Shaping a minibinder against sigma-24

The surface this binder covers is built mostly from helices, with a few loops between them, and it mixes oily and aromatic side chains with charged ones. It belongs to RNA polymerase subunit sigma-24 from Bacteroidota, and the sequence used may be just one domain of the protein. Every structure and binding outcome here is a computed best guess, with nothing measured in the lab.

The target sequence: MIDTAQEEAALWEQFRQGNQQVLAILFERFYERLVLYGYKLTTDKTMAEDCAQELFVDLLHKKQSPPVDFVRAYLFKSLRYKIIRASERLKTRQRHEQESEQQFLLQNLETDSCDPAAEARRQHLIQSVDSLSHRQREIIYLRFYQNLSYDEIAQVMDLNYQTSRNLLHKAIRSLREKMG

The starting binder, a 76-residue helical miniprotein: MSKDEKIEIAEILNEIFAIFILYMAASSKKDREQAKELLKELREKYGGNGNDEINEAFDSYEEFIEEDDKKRKKKK

Co-folded model of the target and the binder:
Amino acid sequence: MIDTAQEEAALWEQFRQGNQQVLAILFERFYERLVLYGYKLTTDKTMAEDCAQELFVDLLHKKQSPPVDFVRAYLFKSLRYKIIRASERLKTRQRHEQESEQQFLLQNLETDSCDPAAEARRQHLIQSVDSLSHRQREIIYLRFYQNLSYDEIAQVMDLNYQTSRNLLHKAIRSLREKMG
Amino acid sequence: MSKDEKIEIAEILNEIFAIFILYMAASSKKDREQAKELLKELREKYGGNGNDEINEAFDSYEEFIEEDDKKRKKKK
């Protein structure tokens, strides 16, 4: 069974060597995931779509893309930077951004449970997420929703492996303390 | 893969993610065990014919839980 990361690395190397048709394959695999990630970062779907499209337009026009250890992490990092820069240009009001980000992890979380105790735990989880920093919420999402390794997360968030591991552990500990 | 299939997979991944977050935030052994049972039930429901992303998510969360349980037993 072929490892998905190894397949992605092979596609990227073909793209780097001049096979521009591979870019369409990368687009098909990553575009929707990138838009979803961008939306989680900014809650502005149009901005997320525009930045994801711009990312692929930039790849198309670039004469030589660099070799990368992790294609997924490179694309997520590229989008992250575009979103941050776009958000800073368009919006400078930090209070509004913080209110939108309070729903970052839990937007669209639905359960079919009719159990009142399960609903109470869900309410406590929402409140506990409010206690996390933006970076703590982001690393939980990357690690557990997107299933990125610590090495990939370090690349996306411009951290090192140990800092990424420590940030995630701190985020989990903060959640447990709040729920507690 | 069709648009409807992509939406269904995303909803399944969100449900798995929510239960794992409940595990991480649980403050008692009883609540942790309940979250583990919910995760097992979801795997029975979705894991047999699911796509690779769904099975990778279950594997990742179960590995985390296994390591977390080892750390808790080690402290006792």

Each variant is built on the best design so far, the current lead, and compared with it. Mutations always refer to the binder. The starting design has no dependable predicted position on the target, so at first there are no contacts to go by.

Can we order Y23H, which puts a smaller, more polar ring in the binder's first helix, without worrying about losing binding? No, predicted binding drops. The variant finds no settled position either, so contacts cannot explain the loss, and Tyr23 stays.

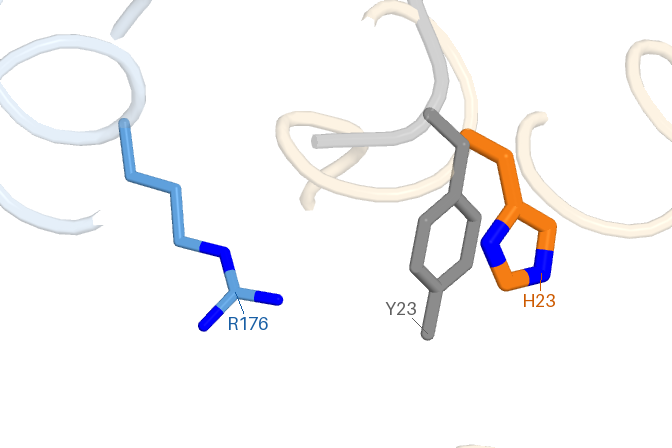
Y23H near the target's Arg176, with the old side chain in gray, the new one in orange and target residues in blue. Each close-up shows one of several predicted models, with close polar atoms joined by dashes; the text counts only contacts that most of the models share.

If the binder carried F17W, L22I and A25R in the first helix and E56K in the third, would it bind more strongly? No, it is predicted to weaken instead. The docking remains uncertain, and none of the four mutations can be singled out.

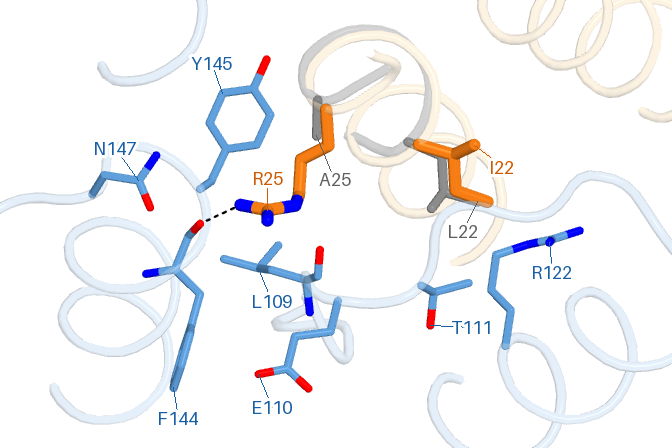
A25R and L22I, with target residues including Leu109, Arg122, Phe144 and Tyr145.

Is there any binding penalty from A10G, F20L, E53Q and E56S, which trim two first-helix side chains and remove two negative charges from the third helix? None is predicted, and no bonus either. With the binder still unplaced, this says little about those positions. The starting design remains the current lead.

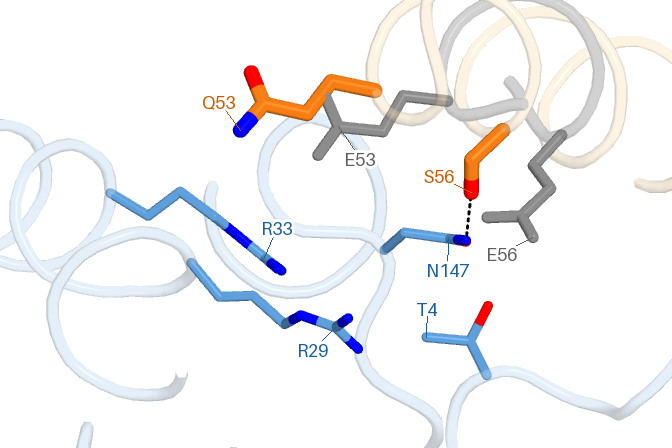
E53Q and E56S, with the target's Thr4, Arg29, Arg33 and Asn147.

Is A10F, which swaps a methyl group in the first helix for an aromatic ring, safe to order? Yes, binding is expected to improve. The binder now takes a defined position, with its Phe10 against the target's Val35 and Leu36. The ring probably reaches an oily patch that alanine is too short to cover. This variant becomes the current lead.

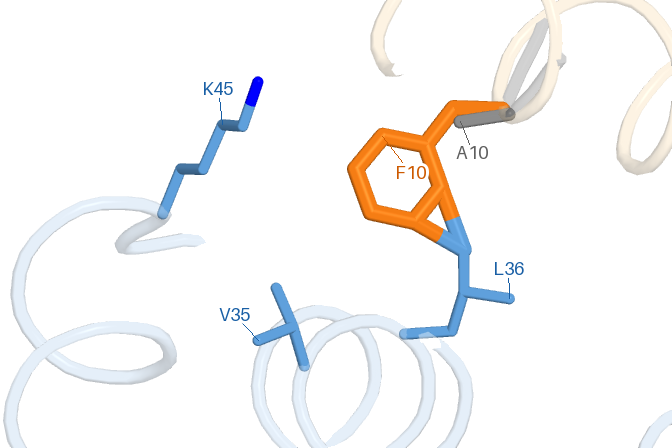
A10F, with the target's Val35, Leu36 and Lys45.

The binder's Met24 rests on the target's Phe144 and Ile172, with a backbone hydrogen bond to Arg176, and the binder's Asp68 forms a salt bridge with that same arginine. Would M24L and D68E together strengthen binding? Yes, the predicted gain is large. Leu24 keeps the methionine's contacts, while Glu68 only grazes Arg176. Elsewhere, the binder's Lys6 gains a salt bridge to the target's Glu28, and its Phe17 loses touch with the target's Ile140. Leucine is less flexible than methionine and may fit the oily site at a lower cost, though neither mutation is tested alone. Both carry forward.

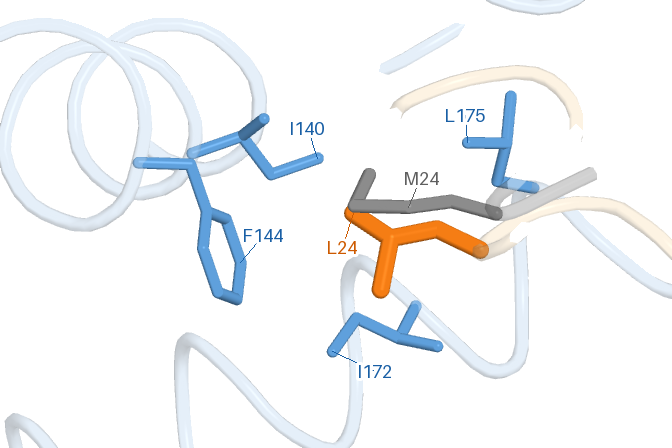
M24L, with the target's Ile140, Phe144, Ile172 and Leu175.

Is there a penalty for F17Y, L24Q, S60Y and Y61Q? The binder's Phe17, Leu24 and Tyr61 all lean on the target's Phe144, with Tyr61 also hydrogen bonding to its backbone, and the binder's Ser60 hydrogen bonds to the target's Asn147. Yes, the predicted penalty is heavy, and the binder no longer docks reliably. Making three partners of one nonpolar ring more polar is a plausible cause, but the blame cannot be divided.

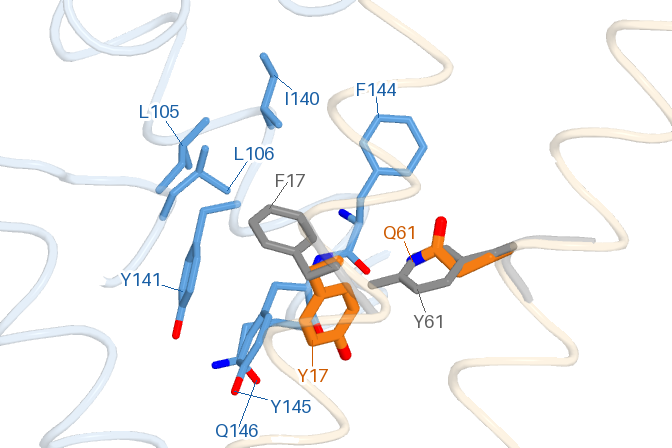
F17Y and Y61Q, with target residues including Ile140, Tyr141, Phe144 and Tyr145.

Can we order F10L, L13Y, A25G and S60G without losing binding? In the current lead, Phe10 covers the target's Glu32, Arg33 and Leu36, Leu13 meets its Tyr145, Ala25 sits against its Leu175 and Met179, and Ser60 bonds to its Asn147. No, binding likely drops sharply. The binder shifts, and although Tyr13 still meets Tyr145, Leu10 and Gly25 hardly reach the target. The binder's Gly60 makes a backbone hydrogen bond to the target's Arg143, while its Leu22 and Leu24 lose the target's Leu125 and Phe144, respectively. Thinner packing at both ends of the first helix may be responsible, and glycines also tend to destabilize helices.

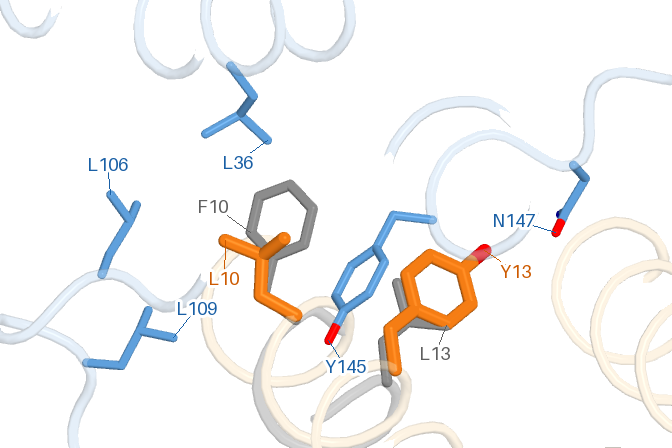
F10L and L13Y, with target residues including Leu36, Leu109 and Tyr145.

The binder's Glu53, in the third helix, forms a salt bridge with the target's Arg33. Would E53H make binding stronger? No, it is predicted to stay about the same. His53 lies against the target's Arg33 and Tyr145 and hydrogen bonds to the tyrosine's backbone. These contacts seem to make up for the lost charge pair and no more, so the current lead is unchanged.

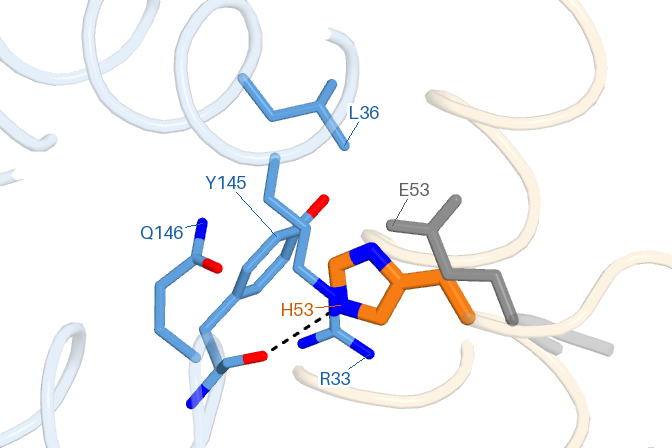
E53H, with the target's Arg33, Leu36, Tyr145 and Gln146.

Any penalty from F20L and N51D? The binder's Phe20 touches the target's Phe144, while its Asn51 sits in a loop with no lasting target contact. Yes, the model predicts a large one. Leu20 still touches Phe144 and Asp51 still makes no steady contact, so the contacts leave the drop unexplained. Ring-to-ring packing may matter here, or the new charge may disturb the loop. The earlier variant with F20L showed no loss, but it had no defined interface to lose.

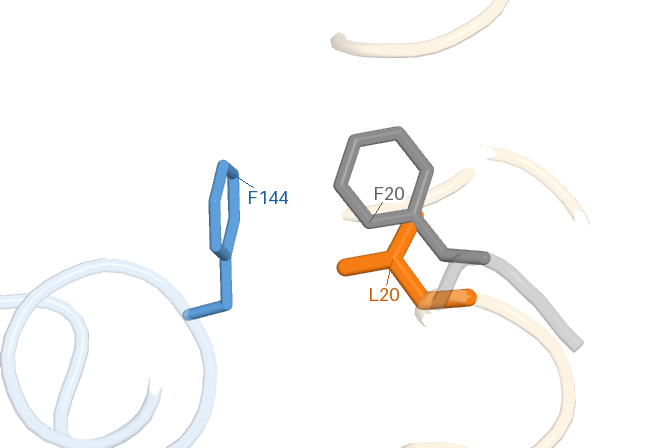
F20L, with the target's Phe144.

Can we safely order L24N, A25Y, A26L and Q34T? The binder's Leu24 and Ala25 lie on the target's oily stretch of Phe144, Ile172, Leu175 and Met179, while its Ala26 and Gln34 merely brush the target's Arg176 and Arg121, respectively. No, predicted binding falls steeply, and no dependable complex remains. Asparagine is a poor match for that stretch and tyrosine may be too big for the alanine's space, though either is only a suspect.

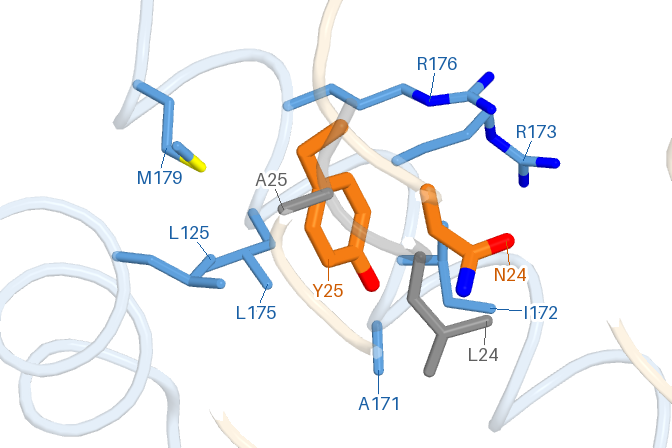
A25Y and L24N, with target residues including Ile172, Leu175, Arg176 and Met179.

The binder's Phe17 nestles among the target's Leu105, Phe144 and Tyr145, and its Leu22 lies against the target's Arg121 and Leu125. With F17M and L22E, would binding get stronger? No, it is expected to be much weaker. Met17 keeps only Tyr145, and Glu22 scarcely touches Leu125 and forms no salt bridge with Arg121. Both mutations give up nonpolar contact, which probably accounts for the loss.

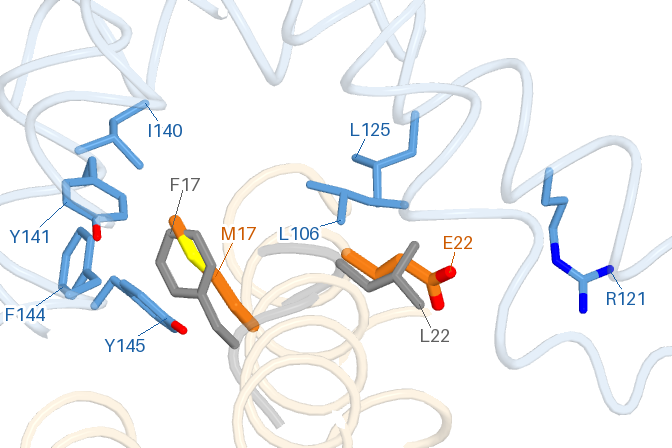
F17M and L22E, with target residues including Arg121, Leu125, Phe144 and Tyr145.

Is there a cost to L24K alone, at the position where the binder meets the target's Phe144 and Ile172? Yes, a large predicted cost, and the binder loses its defined position. Lysine brings a positive charge into an oily site close to the target's Arg176, which is also positive. This single mutation supports the idea that position 24 needs a nonpolar side chain, in line with the glutamine and asparagine variants.

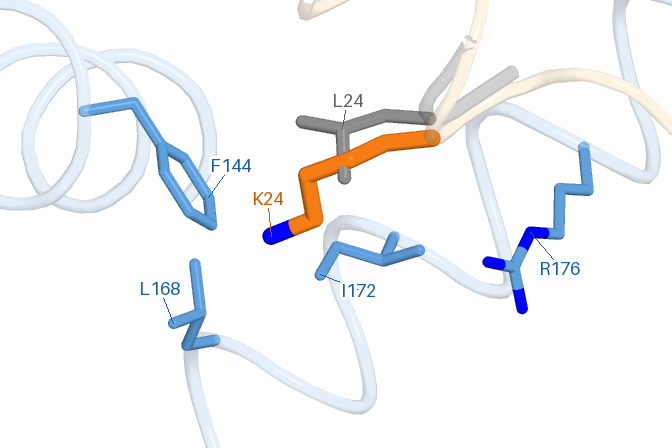
L24K, with the target's Phe144, Leu168, Ile172 and Arg176.

Can we order F17G, removing the ring that touches the target's Leu105, Phe144 and Tyr145, and keep our binding? No, binding likely drops a long way, and the model can no longer place the binder with confidence. Glycine presumably leaves a hole in the middle of the interface, and it may loosen the first helix too.

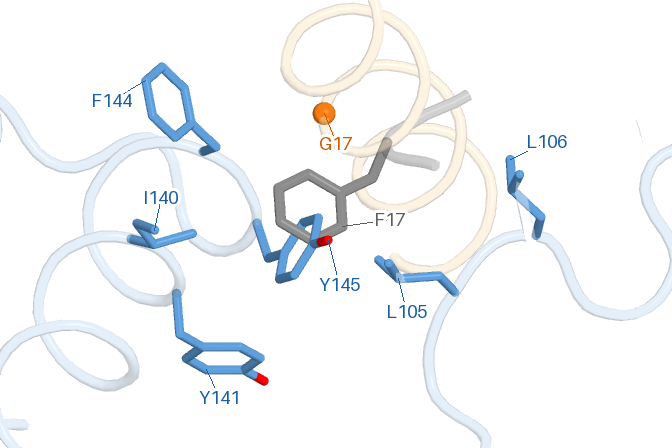
F17G, with target residues including Leu105, Ile140, Phe144 and Tyr145.

The binder's Leu13 and Phe17 both press on the target's Tyr145. Would L13K with F17M tighten binding? No, the prediction is far weaker. Lys13 still touches Tyr145, and Met17 reaches the target's Ile140 and Tyr145 but misses its Leu105 and Phe144. The binder also loses the hydrogen bond from its Asn14 to Tyr145 and the salt bridge from its Glu53 to the target's Arg33. Both Met17 variants lose Phe144 at this position, suggesting that a flexible chain cannot stand in for the ring, although each carries a second mutation.

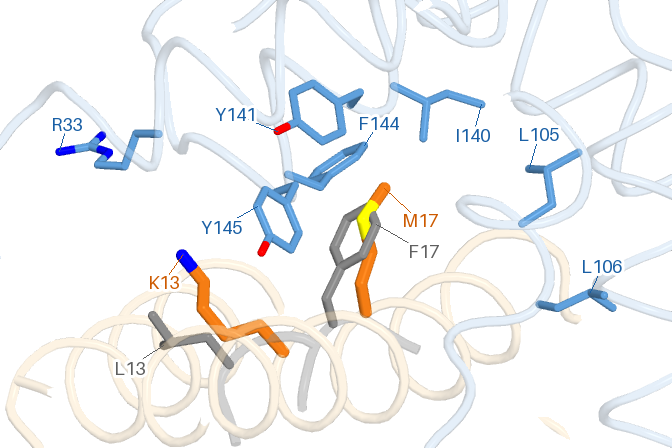
F17M and L13K, with target residues including Arg33, Ile140, Phe144 and Tyr145.

Any penalty from F10Q and L24W, which replace the binder's ring on the target's Glu32, Arg33 and Leu36 and its leucine on the target's Phe144 and Ile172? Yes, a severe one is predicted, with no reliable docking left. Glutamine gives up the oily ring, and tryptophan may be too bulky for a site that accepts leucine and methionine. Either could be enough.

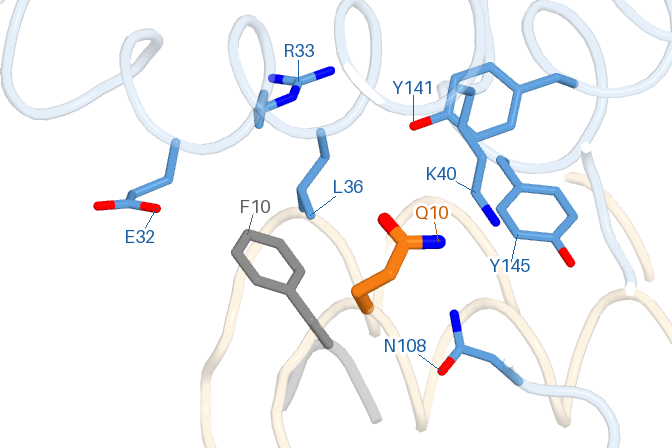
F10Q, with target residues including Glu32, Arg33, Leu36 and Lys40.

Can we order A26S, E53H, A57M and E68D without worry? The binder's Ala26 and Glu68 only skim the target's Arg176, its Glu53 pairs with the target's Arg33, and its Ala57 has no steady contact. Yes, binding should improve, according to the model. Met57 now reaches the target's Tyr145, and His53 again meets Arg33 and Tyr145 and bonds to the tyrosine's backbone. Ser26 still only skims Arg176, and Asp68 has no lasting contact. The binder's Phe17 regains the target's Ile140, and its Lys6 switches from the target's Glu28 to Glu32, which its Phe10 no longer touches. Since E53H alone makes little difference, the extra packing from Met57 is a reasonable but untested explanation. All four mutations enter the current lead.

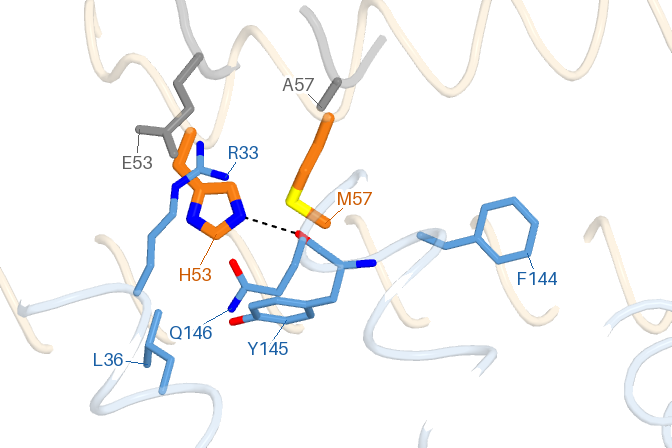
E53H and A57M, with target residues including Arg33, Phe144 and Tyr145.

The binder's Ala18 sits against the target's Leu109, while its Arg43, in the second helix, makes no steady target contact. Would A18I and R43K strengthen binding? No, predicted binding stays about level. Ile18 only grazes the target's Leu109, Arg122 and Leu125, Lys43 makes no lasting contact, and the binder's Glu15 picks up the target's Thr111. The added bulk apparently finds no pocket to fill, and neither mutation is kept.

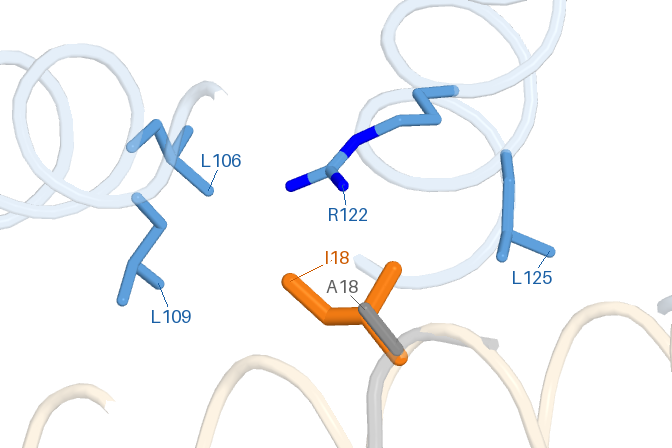
A18I, with the target's Leu106, Leu109, Arg122 and Leu125.

The best design overall is therefore the starting binder with A10F, M24L, A26S, E53H and A57M, position 68 having returned to aspartate. It has a confidently modelled interface and is predicted to bind far better than the start.

Its sequence: MSKDEKIEIFEILNEIFAIFILYLASSSKKDREQAKELLKELREKYGGNGNDHINEMFDSYEEFIEEDDKKRKKKK

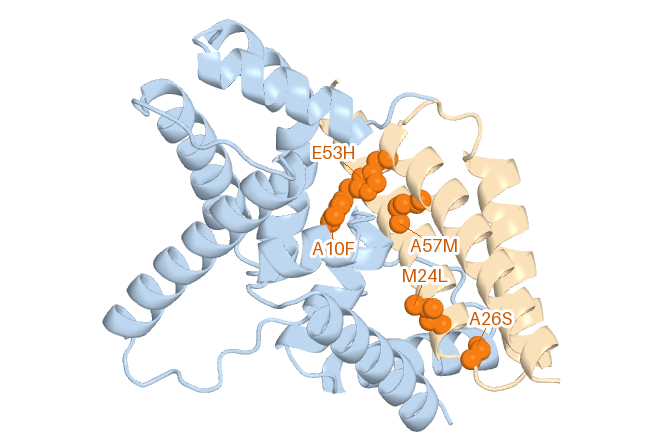
The final complex, with the target in pale blue, the binder in pale orange and the side chains that differ from the start as orange spheres.

The predictions favor a binder that lays a largely nonpolar helix across the target's Phe144 and Tyr145. On the binder, that means phenylalanine at position 17, a ring at 10 to cover the target's Leu36, and a medium-sized oily residue at 24, with leucine in the best designs, to meet the target's Phe144 and Ile172. Evidence from combined mutations also favors keeping the binder's Leu13, Phe20, Leu22 and small Ala25. From the third helix, Tyr61 and Phe64 help surround the target's Phe144, and Met57 adds cover on its Tyr145.

The polar edge looks more forgiving: binder position 53 takes glutamate or histidine beside the target's Arg33, and a salt bridge from position 68 appears dispensable. What the predictions disfavor is charge or polarity in the oily contacts, especially at 24, removing or shrinking the rings at 10 and 17, and probably very bulky side chains at 24 and 25.